# Side-chain swaps in a nanobody designed against a RelE/ParE family toxin

Target, a type II toxin-antitoxin system RelE/ParE family toxin from Bacteroidota: MALTVEWSEDANESFERILDYLQSQWGLKVVRAFVRKTYEFLDLLVAFPEIGSVENSERQIRGFVLVKQITVFYIRKNDSIVLLNFYDNRQKPTSKRR

Starting binder, a 122-residue nanobody (VHH): QVQLQESGGGLVQAGGSLRLSCAASGTIFSDDPFGWYRQAPGKERELVAGITRDHFIFYADSVKGRFTISRDNAKNTVYLQMNSLKPEDTAVYYCAVAVRREKSPYSVTRYWGQGTQVTVSS

Here is the predicted structure of the unmutated complex.
Amino acid sequence: MALTVEWSEDANESFERILDYLQSQWGLKVVRAFVRKTYEFLDLLVAFPEIGSVENSERQIRGFVLVKQITVFYIRKNDSIVLLNFYDNRQKPTSKRR
Amino acid sequence: QVQLQESGGGLVQAGGSLRLSCAASGTIFSDDPFGWYRQAPGKERELVAGITRDHFIFYADSVKGRFTISRDNAKNTVYLQMNSLKPEDTAVYYCAVAVRREKSPYSVTRYWGQGTQVTVSS
């Protein structure tokens, strides 16, 4: 079974926002480490799409804590995985996620 | 063609430990991700742990702190150390590998072992 990874507009925007924040606070080395960890996560995700916890069973949204501060939300379709966003856990409480 | 053979299952009392092994043979790349799944009778197969070449690791919440996945790329072998076993860990445990079959970064074929029974008595 071949799966492709698709990035939603929100996923692209939130990812870019996180990279900008990391660069401003910690510099380019931390940005590169985060990008590498993101690619490692995507490799595991394509291999085993079930790694995320079910966060919304009706919409079949799963979440994976990529690093302590960042959760990645995604859904699995038959032949693709769609990244929904990269959420900064340090922001305001997220009671609406569920 | 890829073949996976699990070993190390058995009967153990609650609180005990087992170490599962998965030996891979055939066309395997050292960067292919491996995973351990389990399936209890009447339940869907669930992923309990996964590992990439660079040791990016996943654990299901139900096994965190008790199970440890590791890999020996020189031997093409993946391990699952299972400690503090509970009756709800009783299942057939399956090894899986995701092998890249095309030059697409996200096109993989998953291969499965035949499984090894783990039974935890109370």
């Amino acid at each position: 079974m071949a799966l492709t990874v698709e990035w939603s507009e929100d996923a692209n925007e939130s990812f870019e926002r996180i990279l900008d924040y990391l660069q401003s606070q910690w510099g380019l080395k931390v940005v590169r480490a985060f990008v590498r960890k993101t690619y490692e996560f995507l490799d595991l995700l394509v291999a085993f799409p079930e790694i995320g916890s079910v966060e919304n069973s009706e919409r079949q949204i799963r979440g994976f804590v990529l690093v302590k501060q960042i959760t990645v939300f995604y859904i699995r379709k038959n032949d693709s995985i769609v990244l929904l966003n990269f959420y900064d856990n340090r922001q305001k409480p997220t009671s609406k996620r569920r | 063609q890829v073949q996976l053979q699990e070993s190390g299952g058995g009967l153990v009392q609650a609180g005990g430990s087992l170490r599962l092994s998965c030996a891979a043979s055939g066309t395997i790349f050292s960067d292919d991700p491996f995973g351990w799944y389990r399936q209890a009778p009447g339940k869907e197969r669930e992923l309990v742990a996964g590992i990439t070449r660079d040791h990016f690791i996943f654990y299901a919440d139900s096994v965190k702190g008790r199970f440890t996945i590791s890999r020996d790329n020189a031997k093409n072998t993946v391990y699952l150390q299972m400690n503090s076993l509970k009756p709800e860990d009783t299942a057939v445990y399956y090894c899986a590998v995701a092998v890249r079959r095309e030059k697409s970064p996200y096109s993989v074929t998953r291969y499965w072992g035949q499984g090894t029974q783990v039974t935890v008595s109370s």

Residues are numbered sequentially along each chain, not by an antibody scheme. The site centres on a target helix spanning Lys37 to Ala47, with acidic Glu40 and Asp43 among hydrophobic neighbours. Beside it lie loop residues Phe48, Glu50 and Ile51, the N-terminal strand, and strand residues Phe64 and Leu66.

All structures and effects described here are computational predictions, evaluated at the interface, and none is a measurement. Each variant is made from, and compared with, the best design so far, called the parent. Swaps always refer to the binder.

## 1. T109K

With T109K, predicted binding is weakened relative to the parent. Thr109 in CDR3 makes no steady target contact, yet the lysine variant cannot be placed on the target with confidence. The contacts do not explain the loss.

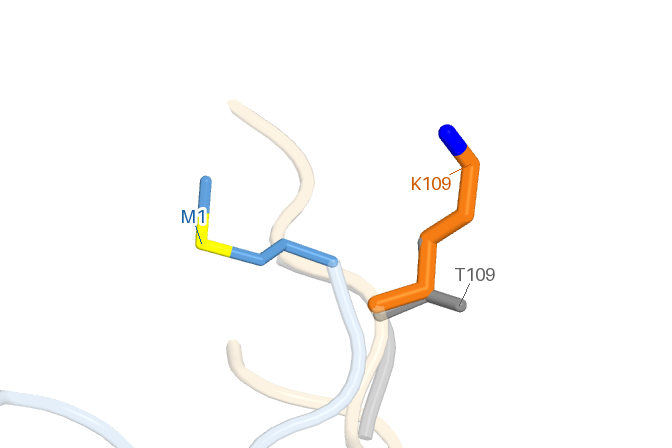
T109K laid onto the parent's pose near target Met1, with the old side chain gray, the new one orange and target residues blue. Only one of the repeated predictions is pictured each time, with dashes for its possible hydrogen bonds; some don't hold up in repeat predictions, and the text doesn't count them.

## 2. F58L

In silico, the F58L variant's affinity declines. Phe58 in CDR2 rests against target Ile51, and leucine yields no reliable pose. Both side chains are hydrophobic, so the ring's reach or flat shape may be what matters.

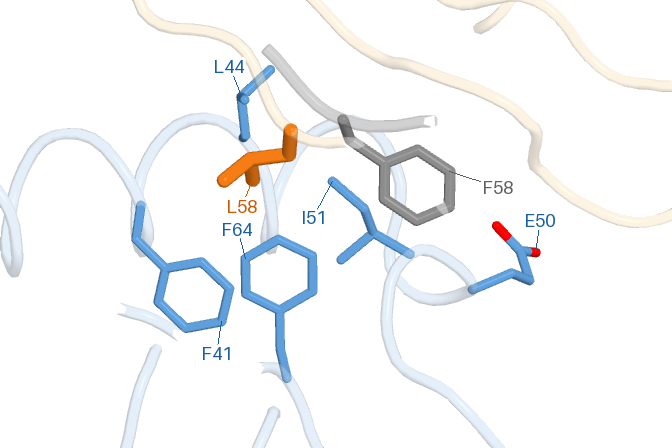
F58L with target Phe41, Leu44, Glu50, Ile51 and Phe64.

## 3. S107D

With S107D, the modelled association seems to hold, and the parent is kept. Ser107 in CDR3 only grazes target Ala2 and Leu3, and aspartate grazes Ala2 alone. So marginal a contact apparently gives the new charge little to help or harm.

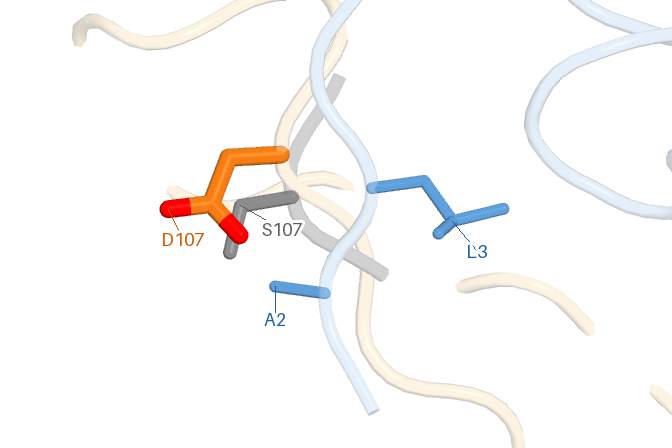
S107D with target Ala2 and Leu3.

## 4. G35F

The predicted effect of G35F on binding is a reduction. Gly35 in CDR1 lightly brushes target Phe48, and with phenylalanine the docking becomes uncertain. A rigid ring may be too large for the space that glycine leaves.

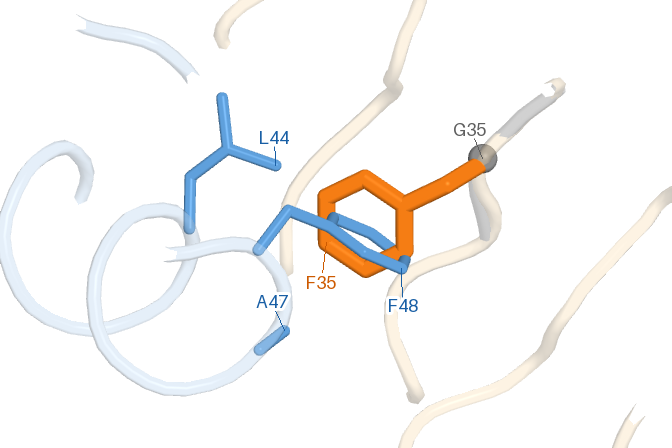
G35F laid onto the parent's pose, with target Leu44, Ala47 and Phe48.

## 5. A98L

Grafting A98L onto the parent loosens its predicted grip. Ala98 in CDR3 sits against target Ala47, whereas the leucine variant has no dependable pose. Two methyl groups in contact suggest a close fit that a longer side chain would crowd.

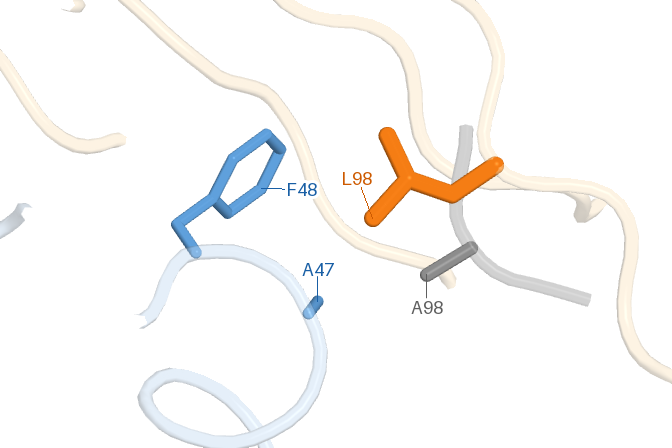
A98L with target Ala47 and Phe48.

## 6. G35R+Y106L

Carrying G35R+Y106L, the binder is expected to bind less readily. In the parent, Gly35 skims target Phe48, and Tyr106 in CDR3 lies against target Val5, Leu42 and Val46. The variant's placement is unresolved. A charge beside Phe48 and the loss of a broad ring are both plausible costs, but the pair does not separate them.

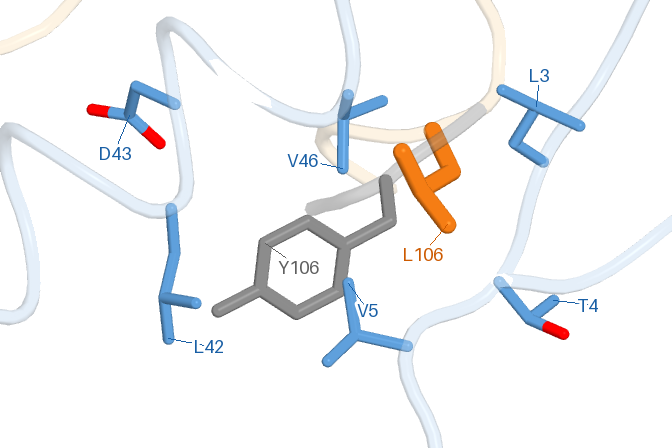
Y106L laid onto the parent's pose, with target Leu3, Val5, Leu42, Asp43 and Val46.

## 7. G35I

With G35I, predicted binding is essentially unchanged, so glycine stays. Ile35 packs against target Phe48, as Ala98 now does, and binder Phe58 reaches target Leu44. However, framework Tyr37 and Leu47 lose Phe48, and Tyr37 loses its hydrogen bond to target Glu50. Isoleucine fits where phenylalanine apparently does not, but seems only to trade one set of contacts for another.

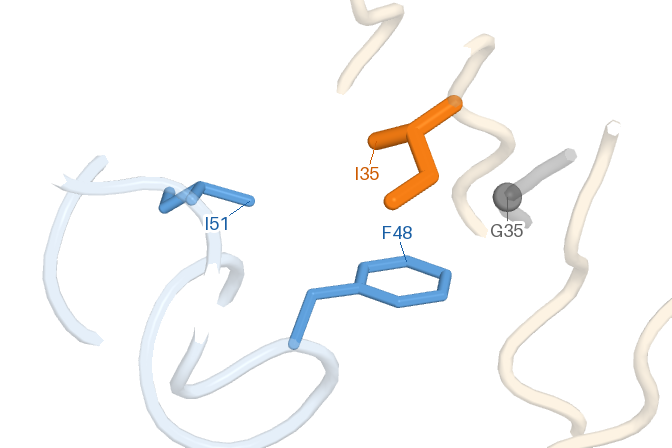
G35I with target Phe48 and Ile51.

## 8. A98F+Y106R

In silico, the affinity of A98F+Y106R falls below the parent's. No trustworthy pose remains to compare with Ala98 on target Ala47 or Tyr106 on its hydrophobic patch. Crowding at 98 would agree with A98L, although the charge at 106 could also be responsible.

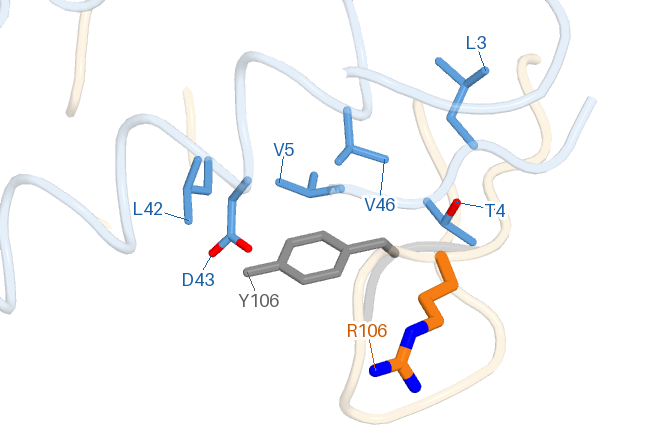
Y106R laid onto the parent's pose, with target Leu3, Val5, Leu42, Asp43 and Val46.

## 9. R100F

With R100F, the modelled association seems to improve, and this variant becomes the parent. Arg100 in CDR3 forms a salt bridge with target Asp43, while phenylalanine packs against Asp43 and Val46. Binder Lys103 takes over the salt bridge, Tyr106 gains a backbone hydrogen bond with target Leu3, and binder Arg110 no longer lies close to the like charge of target Arg76. The loop appears to add nonpolar contact without giving up its charge pair.

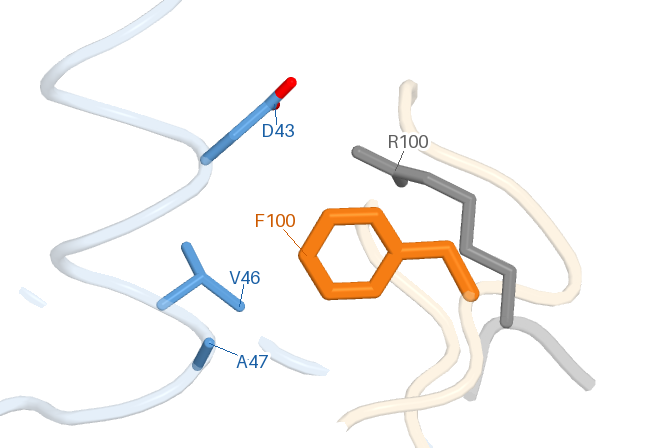
R100F with target Asp43, Val46 and Ala47.

## 10. F58Y

The predicted effect of F58Y is an improvement, and it is carried forward. Tyrosine leans on target Ile51 just as phenylalanine does. Keeping the ring fits the lesson of F58L, but no new contact accounts for the hydroxyl's benefit.

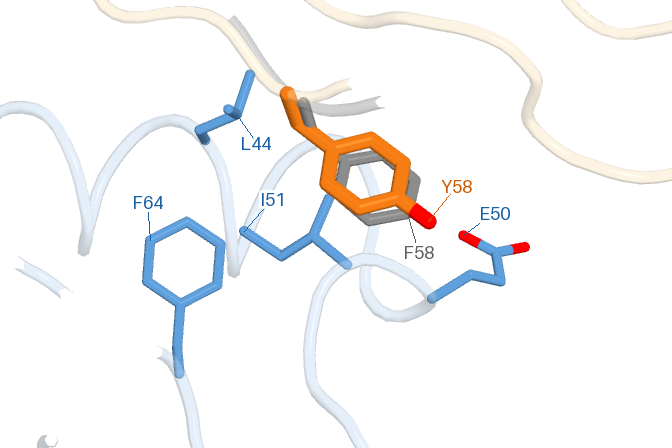
F58Y with target Leu44, Glu50, Ile51 and Phe64.

## 11. P33V+D54N

Grafting P33V+D54N onto the parent tightens its predicted grip, and both swaps are kept. In CDR1, Pro33 touches only target Ala47, while valine also reaches Asp43, Leu44 and Phe48. In CDR2, Asp54 presses against the like-charged target Glu40, while neutral asparagine keeps the contact and adds a hydrogen bond.

Binder Arg110 also gains a hydrogen bond to the backbone of target Val46, though binder Asp31 now sits unfavourably near Asp43. Wider packing and relief of repulsion at Glu40 could each contribute, and neither swap is tested alone.

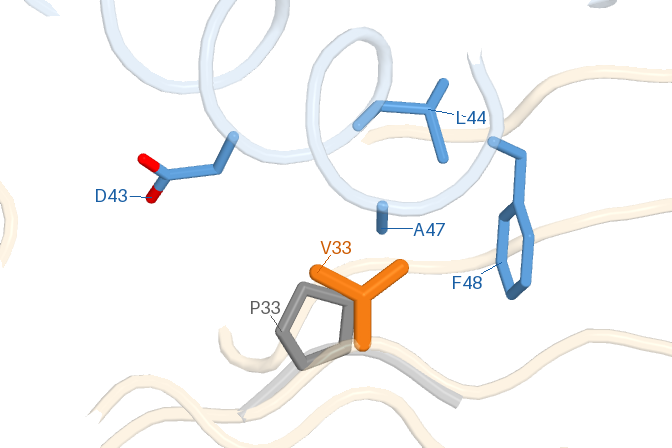
P33V with target Asp43, Leu44, Ala47 and Phe48.

## 12. F100L

Carrying F100L, the binder is expected to bind about as before, and Phe100 is retained. Leucine covers the same target residues, Asp43 and Val46, although binder Tyr37 stops packing against target Glu50, and binder Lys103 against Asp43. Position 100 seems to need nonpolar bulk more than aromaticity.

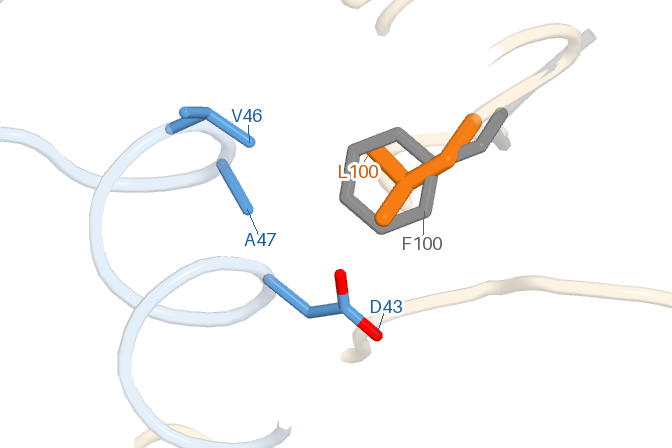
F100L with target Asp43, Val46 and Ala47.

## 13. Y106V

With Y106V, predicted binding is weakened. In this parent, Tyr106 spans target Leu3, Val5, Asp43 and Val46, hydrogen bonds to Asp43, and pairs its backbone with Leu3. Valine keeps only the Val46 contact, and binder Lys103 loses its packing against Asp43. A short side chain probably cannot bridge the target's strand and helix.

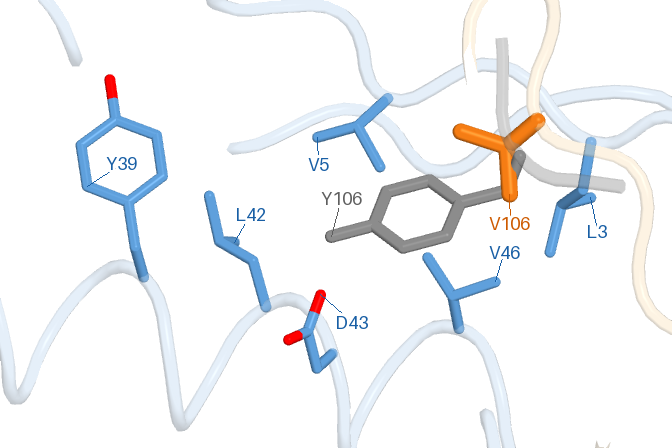
Y106V with target Leu3, Val5, Tyr39, Leu42, Asp43 and Val46.

## 14. R110W

In silico, the R110W variant's affinity improves, making it the new parent. Arg110 in CDR3 hydrogen bonds to the backbone of target Val46 and Ala47. Tryptophan keeps the Ala47 bond and packs against Ala47 and Met1. Binder Thr52 gains packing against target Glu40, while binder Tyr37 loses its packing against Glu50. The indole likely suits this spot because it offers both a hydrogen-bond donor and a broad nonpolar face.

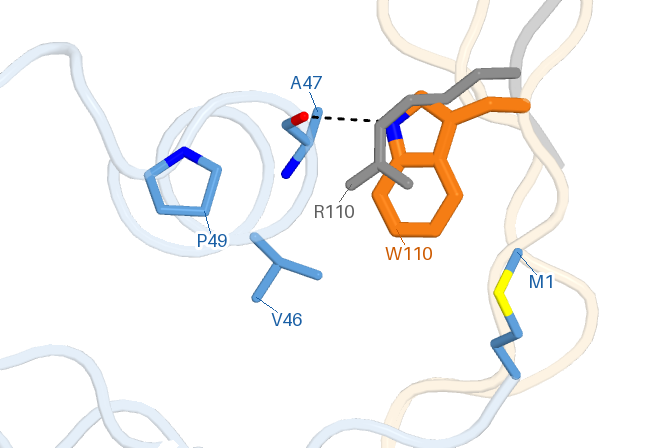
R110W with target Met1, Val46, Ala47 and Pro49.

## 15. Y58W

With Y58W, the modelled association seems to hold, so Tyr58 remains. Tryptophan preserves the contact with target Ile51, hydrogen bonds to its backbone and extends to Phe64, while binder Leu47 loses target Glu50. The larger ring is accommodated, but its extra contacts bring no clear gain.

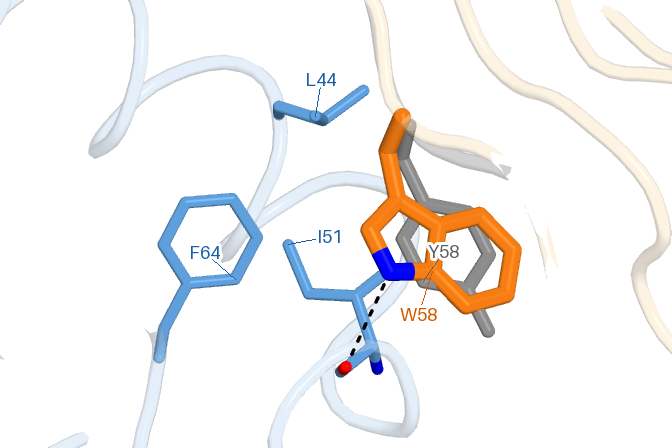
Y58W with target Leu44, Ile51 and Phe64.

## 16. Y106R

The predicted effect of Y106R alone is a large reduction in binding. Arginine keeps the backbone bond with target Leu3 and forms a salt bridge with Asp43, but loses tyrosine's packing against Leu3, Val5, Asp43 and Val46. Binder Phe100 picks up Val46, while binder Lys103 loses its own bridge to Asp43 and binder Leu47 loses target Glu50. The new charge pair seems merely to replace an existing one, at the cost of the ring's packing.

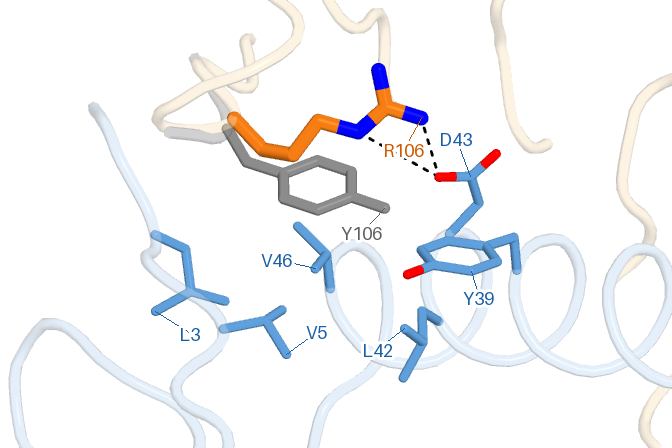
Y106R with target Leu3, Val5, Tyr39, Leu42, Asp43 and Val46.

## 17. W110Y

Grafting W110Y onto the parent leaves its predicted grip about the same, and Trp110 is kept. Tyrosine packs against target Ala47 and hydrogen bonds to the backbone of Val46 and Ala47. Its contact with Met1 is absent, as is that of binder Leu47 with target Glu50. Either ring can apparently combine packing with hydrogen-bond donation.

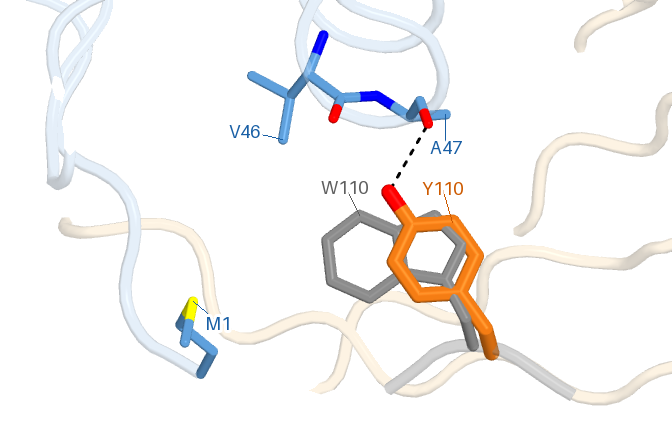
W110Y with target Met1, Val46 and Ala47.

## 18. T52D+Y106M

Carrying T52D+Y106M, the binder is expected to bind far less readily, and its pose is uncertain. In the parent, CDR2 Thr52 hydrogen bonds to target Glu40 and packs against Glu40 and Leu44. Aspartate would put a negative charge beside Glu40, while methionine lacks the ring and hydroxyl of Tyr106. Either swap could drive the loss.

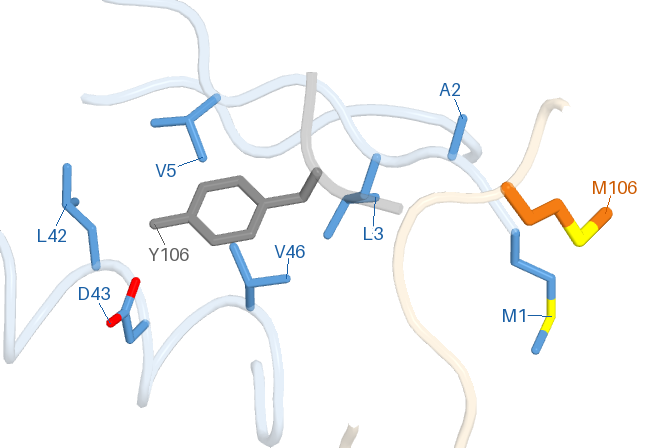
Y106M laid onto the parent's pose, with target Leu3, Val5, Leu42, Asp43 and Val46.

## 19. T52R+K103N

In silico, the affinity of T52R+K103N declines sharply, with no reliable placement on the target. Arginine complements the charge of target Glu40 but may be too long for the space Thr52 occupies. Asparagine at CDR3 position 103 cannot form lysine's salt bridge with target Asp43. The two effects are not separable here.

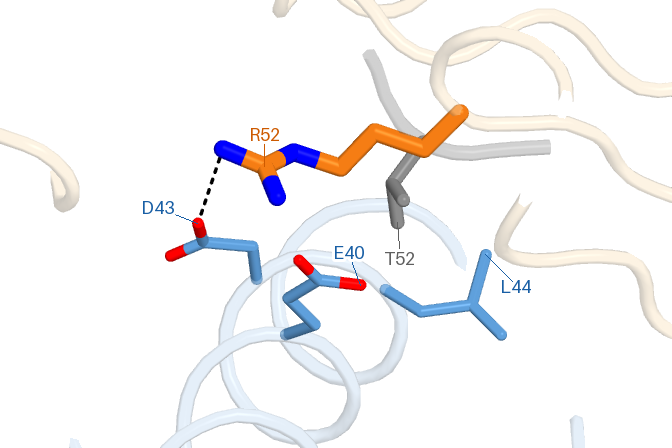
T52R with target Glu40, Asp43 and Leu44.

## The final design

The best design carries P33V+D54N+F58Y+R100F+R110W. Its interface is confidently modelled, and it is predicted to bind far better than the starting nanobody.

Final sequence: QVQLQESGGGLVQAGGSLRLSCAASGTIFSDDVFGWYRQAPGKERELVAGITRNHFIYYADSVKGRFTISRDNAKNTVYLQMNSLKPEDTAVYYCAVAVFREKSPYSVTWYWGQGTQVTVSS

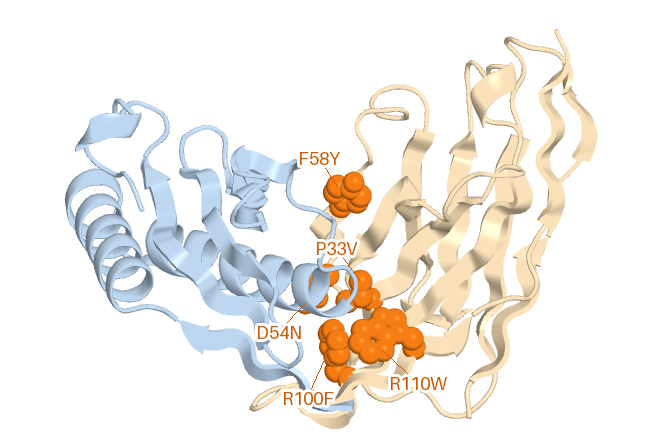
The whole final complex, with the target pale blue, the binder pale orange and side chains that differ from the start as orange spheres.

## What the target wants from a binder

The predictions favor nonpolar cover along the target helix and its neighbours. Binder Phe56, never varied, contacts target Lys37, Glu40, Phe41, Leu44, Phe64 and Leu66. Val33 lies across the end of the helix, and framework Tyr37 and Leu47 cover target Phe48. Tyr106 joins the helix to the N-terminal strand, and every variant replacing it fares worse. The backbones of binder Tyr106 and Val108 also bond to that strand.

Binder position 58 favors an aromatic ring against target Ile51, preferably tyrosine or tryptophan. Position 100 takes phenylalanine or leucine, and position 110 takes a hydrogen-bonding ring, tryptophan or tyrosine, against target Ala47. The target's acids have distinct partners in the favored design: neutral Thr52 and Asn54 for Glu40, and Lys103 with Tyr106 for Asp43. Support for binder positions 33, 52, 54 and 103 comes only from paired swaps.

The predictions argue against enlarging binder Ala98, placing phenylalanine at 35 or lysine at 109, and, less directly, setting an acid beside target Glu40. They also disfavor giving up ring packing for a salt bridge to an acid that already has a partner.